An arginine on a helix is the most distinctive residue of this site on small ribosomal subunit protein bS6m from Eutheria, where the helix lies beside a stretch of β-sheet. The binder is a nanobody, numbered sequentially along its chain. All structures and binding effects here are computed predictions, not measurements.

Target: MPRYELALILKAMQRPETAAALKRTIEALMDRGAIVRDLENLGEKALPYRMSAHNQQHNRGGYFLVDFYAPTTTVESVVEHLSRDIDVIRGNIVKHPLTQELKECEGIVPVPPEEKLYSTKKRRK

Starting nanobody: QLQLVESGGGLVQAGGSMRLSCAASRNIQMYEMGWHRQAPGKQRELVAKINIFSIDYADSVKGRFTISRDNTKNTVYLQMNSLKVEDTAVYYCAAEDLLDEEYYWGQGTQVTVSS

Initially, the binder's CDR1 meets target L22, K23 and R37 to L39, CDR2 spans from target R15 to N41, and CDR3 covers target A19, A20 and K23. Each step makes swaps in the parent sequence, the best binder so far.

## Step 1

What does Q29M/F53W do?

Prediction: The modelled interface improves greatly, and both swaps carry forward. In CDR1, M29 trades backbone hydrogen bonds to target R37 and L39 for packing against I26 and V36, nonpolar partners that suit methionine. In CDR2, W53 retains target R15 and T18 but loses A19, while binder S54 loses its hydrogen bond to R15. Neither swap can take sole credit.

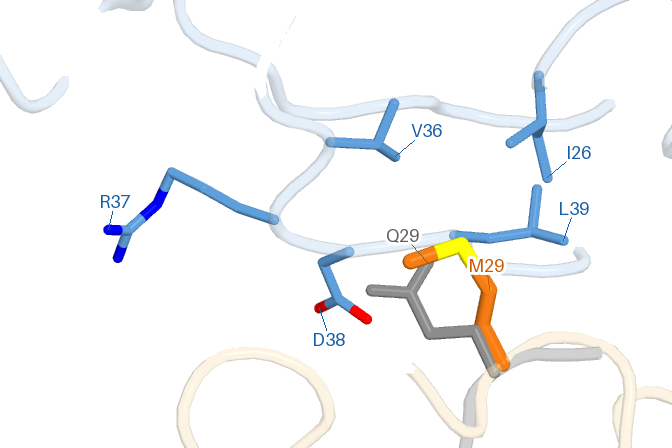
Q29M, old side chain gray and new orange, with target I26, V36, R37, D38 and L39 in blue. The close-ups each come from a single predicted structure, whose polar contacts are dashed; the text follows the consensus of the predictions, so the two can differ.

## Step 2

How does M30F/W53Q fare?

Prediction: This variant is expected to be a much weaker binder. In the parent sequence, M30 rests on target A19, L22 and I26, and W53 on target R15 and T18. The variant cannot be placed reliably, so its contacts are unknown.

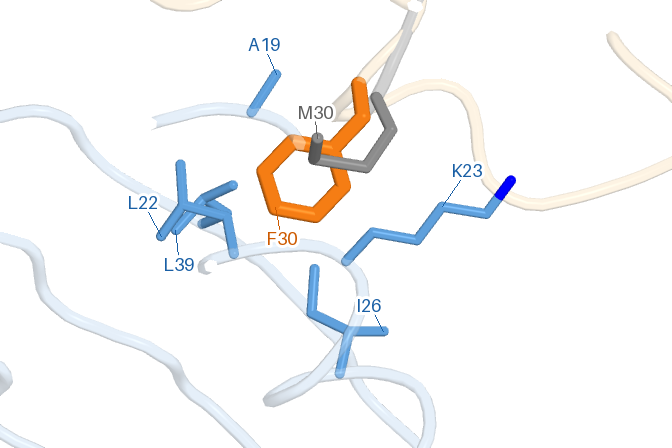
M30F overlaid on the parent pose, near target A19, L22 and I26.

## Step 3

What follows from I52V/L99T?

Prediction: Predicted affinity decreases. In CDR2, V52 meets target L39 but loses a backbone hydrogen bond to N41. In CDR3, leucine spans target A19, A20 and K23, whereas the smaller, more polar threonine reaches only A19. Either loss could matter.

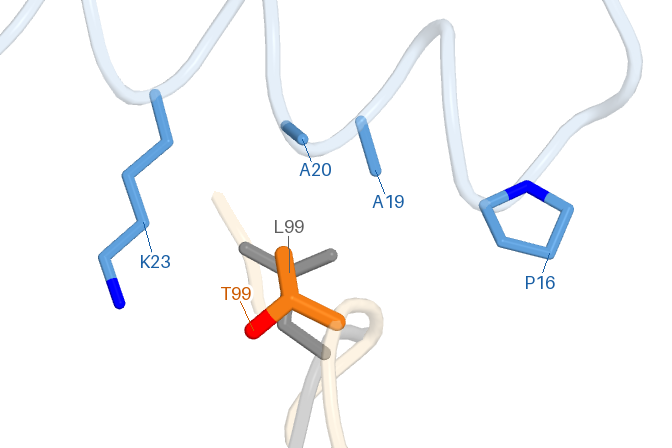
L99T beside target A19, A20 and K23.

## Step 4

What is the effect of S54E/Y103E?

Prediction: The predicted effect is positive, and both swaps join the parent sequence. Where CDR2's S54 only grazes target R15, the longer, negatively charged E54 forms a salt bridge. CDR3 position 103 has no consistent contact before or after, so the bridge is a plausible explanation, though not an isolated one.

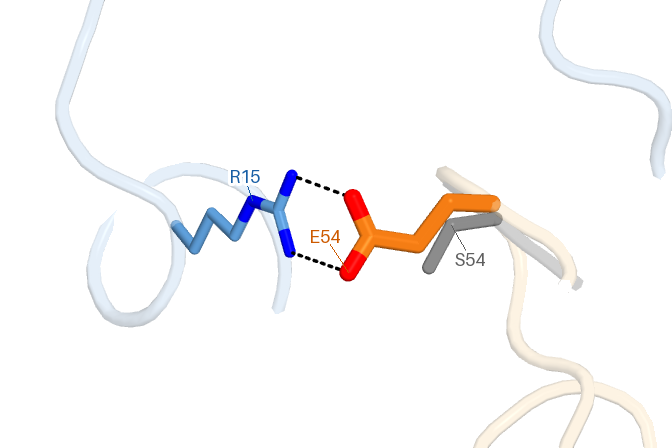
S54E beside target R15.

## Step 5

Does M29I make a difference?

Prediction: Predicted affinity is essentially unchanged, and M29 stays. Isoleucine keeps target D38 and L39 but loses I26 and V36. A new hydrogen bond from binder N27 to the target V36 backbone may compensate.

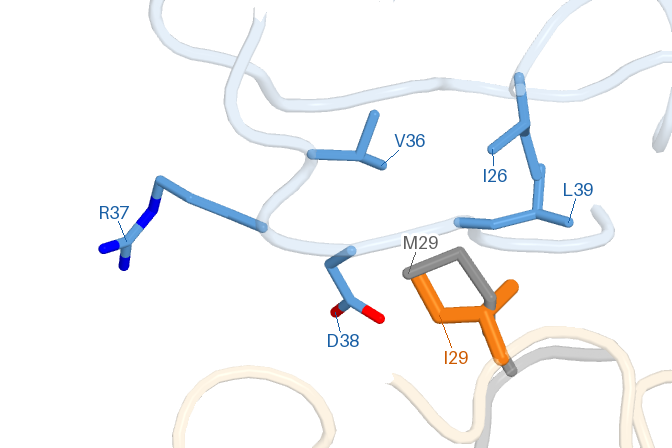
M29I beside target I26, V36, D38 and L39.

## Step 6

How does E54G/L99P compare?

Prediction: The modelled interface deteriorates sharply. Glycine removes the salt bridge to target R15, and proline only brushes target A20 and K23, which leucine covers along with A19. Charge pairing and nonpolar packing are lost together, and both may contribute.

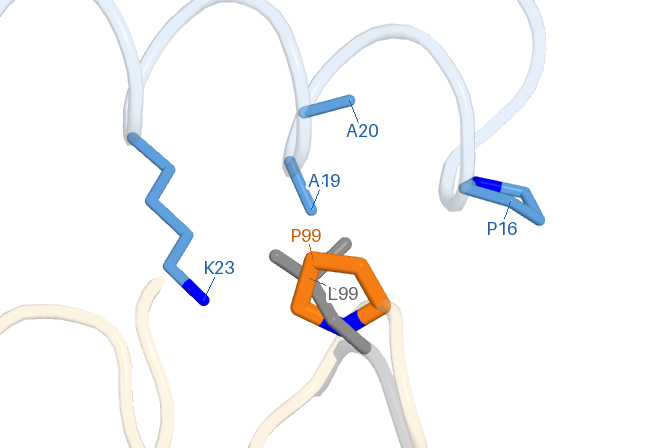
L99P beside target A19, A20 and K23.

## Step 7

What does I52V/L99M do?

Prediction: The predicted effect is negative. M99 preserves leucine's helix contacts, but V52 again exchanges the hydrogen bond to target N41 for contact with L39. Binder framework residue N71 also loses its hydrogen bond to target D38. These missing bonds may explain the decline.

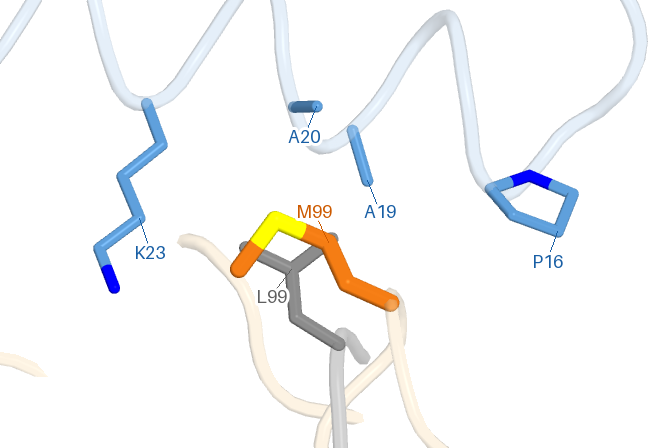
L99M beside target A19, A20 and K23.

## Step 8

What happens with M29G/W53F?

Prediction: Predicted affinity decreases steeply. Lacking a side chain, G29 gives up target I26, V36 and D38 and scarcely reaches L39. F53 still lies against target R15 and T18 and adds A19. Lost CDR1 packing is a likely cost, though the smaller ring may also matter.

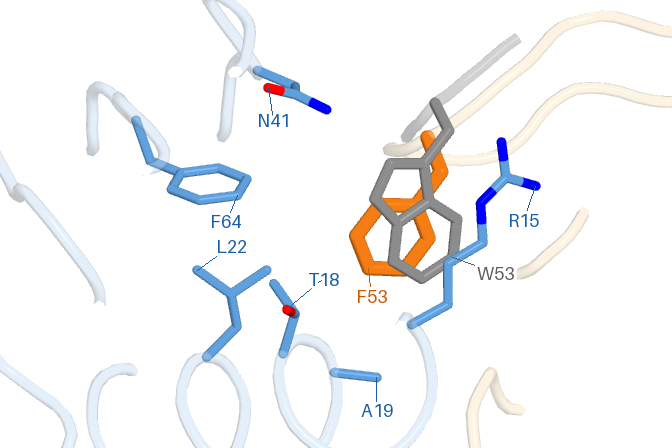
W53F beside target R15, T18 and A19.

## Step 9

How does L98F fare?

Prediction: It is expected to be a weaker binder. Either side chain at this CDR3 position only skims target A19. The cost may be indirect, since binder M29, M30 and N71 lose packing against target L39, I26 and D38, respectively.

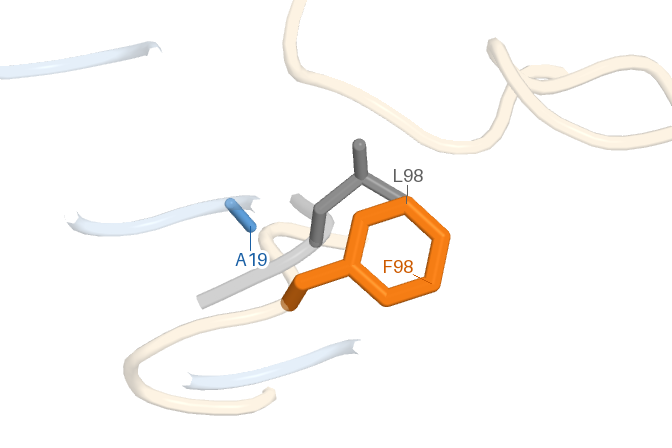
L98F beside target A19.

## Step 10

What follows from W53Y?

Prediction: The predicted effect is strongly negative. Tryptophan lies against target R15 and T18, but the tyrosine variant has no dependable placement. An aromatic ring alone seems insufficient, perhaps because tryptophan offers arginine a broader face.

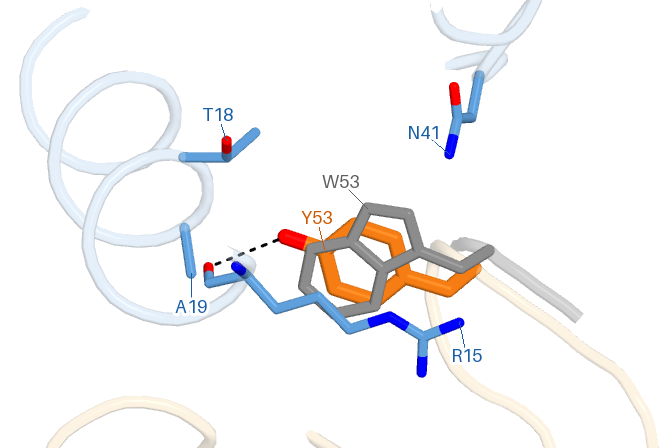
W53Y beside target R15, T18, A19 and N41.

## Step 11

What does I52V do alone?

Prediction: The modelled interface deteriorates. V52 keeps the backbone hydrogen bond to target N41 and gains L39, while binder N71 loses packing against target D38. These contacts explain little, but valine is costly even with that bond intact, so steps 3 and 7 cannot be blamed simply on position 99.

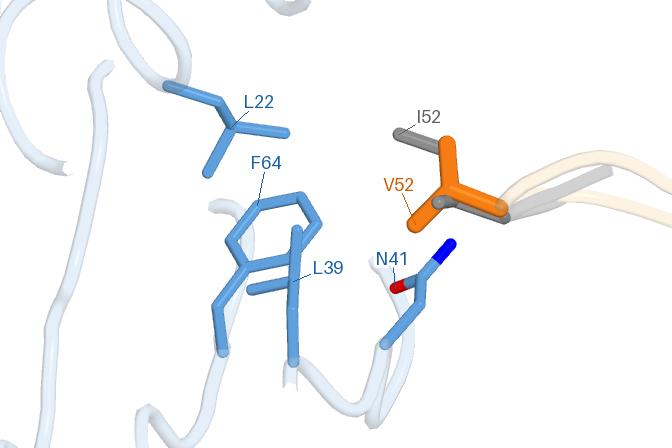
I52V beside target L22, L39, N41 and F64.

## Step 12

How does W53Q/E54W compare?

Prediction: Predicted affinity decreases greatly. The swaps remove both partners of target R15, the ring at 53 and the charge at 54. No trustworthy pose emerges, so moving tryptophan one place along apparently cannot compensate.

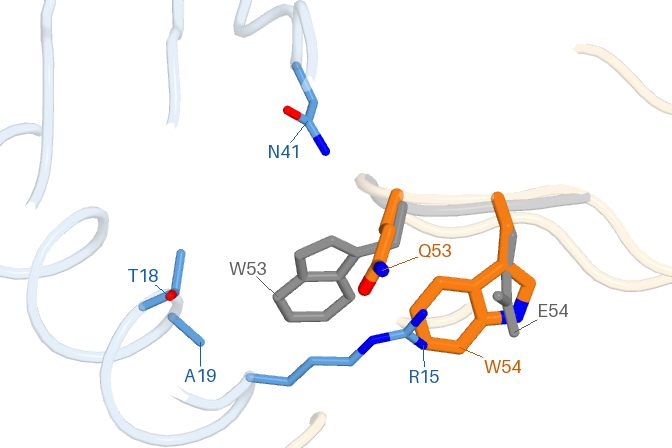
W53Q/E54W overlaid on the parent pose, near target R15 and T18.

## Step 13

What is the effect of W53N?

Prediction: This variant is expected to be a far weaker binder. Its position on the target is uncertain, but small, polar asparagine probably cannot replace the surface that tryptophan presents to target R15 and T18.

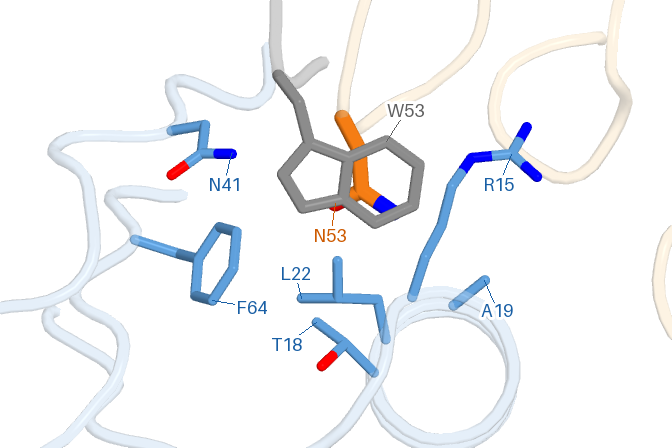
W53N beside target R15, T18 and A19.

## Step 14

What happens with W53K/L99M?

Prediction: The modelled interface deteriorates severely, leaving no reliable pose. Lysine replaces the ring against target R15 with a like charge, which may repel it. Methionine preserves leucine's contacts in step 7, so suspicion falls mainly on W53K.

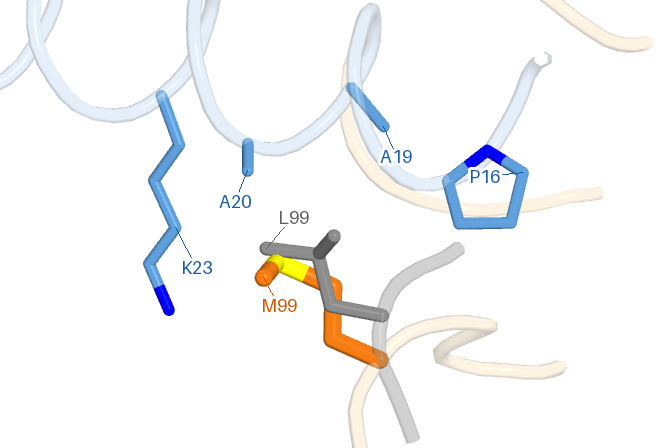
L99M overlaid on the parent pose, near target A19, A20 and K23.

## Step 15

How does D100G fare?

Prediction: Predicted affinity increases, and G100 joins the parent sequence. CDR3's D100 has already lost its initial salt bridge to target K23, and glycine makes no lasting contact either. However, binder L98 now settles on target A19, and binder L99 gains target P16 while losing K23. Glycine's flexibility may let the loop fit the helix better, although binder M29 loses target I26.

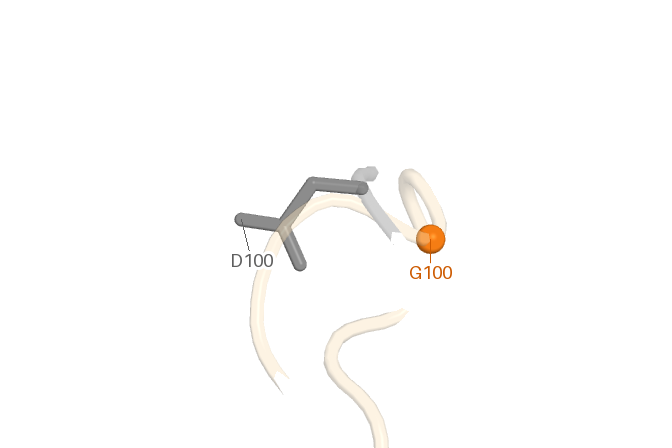
D100G, with no target residue close enough to draw.

## Step 16

What does N27D/L98V do?

Prediction: The predicted effect is strongly negative. CDR1 position 27 shifts from grazing target V36 to grazing the target's M30. V98 keeps target A19, but binder L99 loses it, and the binder's M30 loses target K23. Looser helix packing may contribute, though the two swaps cannot be separated.

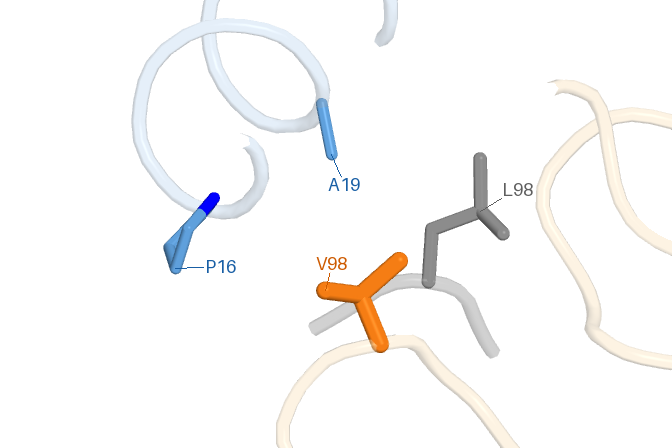
L98V beside target P16 and A19.

## What the target favors

The best design overall carries Q29M/F53W/S54E/D100G/Y103E and is expected to be a much stronger binder than the start.

Final nanobody: QLQLVESGGGLVQAGGSMRLSCAASRNIMMYEMGWHRQAPGKQRELVAKINIWEIDYADSVKGRFTISRDNTKNTVYLQMNSLKVEDTAVYYCAAEDLLGEEEYWGQGTQVTVSS

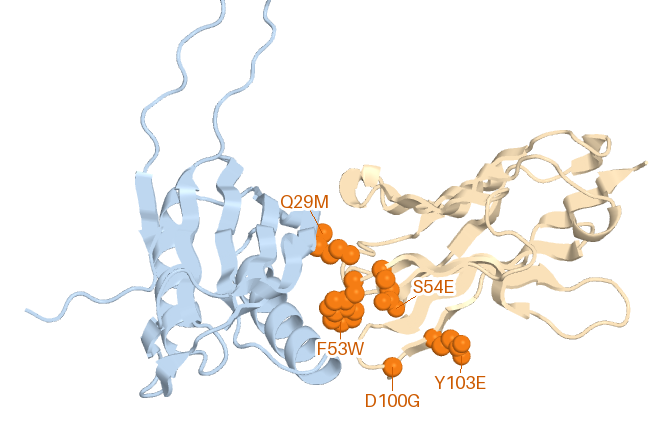
The final complex, target pale blue and binder pale orange, with side chains that differ from the start as orange spheres.

The predictions favor tryptophan at binder position 53, against target R15 and T18, with glutamate at 54 to pair with R15. They favor nonpolar side chains elsewhere: methionine or isoleucine at 29 on the target strand, methionine at 30 on target A19, L22 and K23, and leucines at 98 and 99 around target A19, followed by a flexible glycine. Binder I52 and N71 supply hydrogen bonds to target N41 and D38, the former through its backbone.

Single swaps argue against tyrosine or asparagine at 53, valine at 52 and phenylalanine at 98. Paired swaps also caution against glycine at 29 or 54, glutamine or lysine at 53, proline at 99 and N27D/L98V, although individual blame there remains uncertain.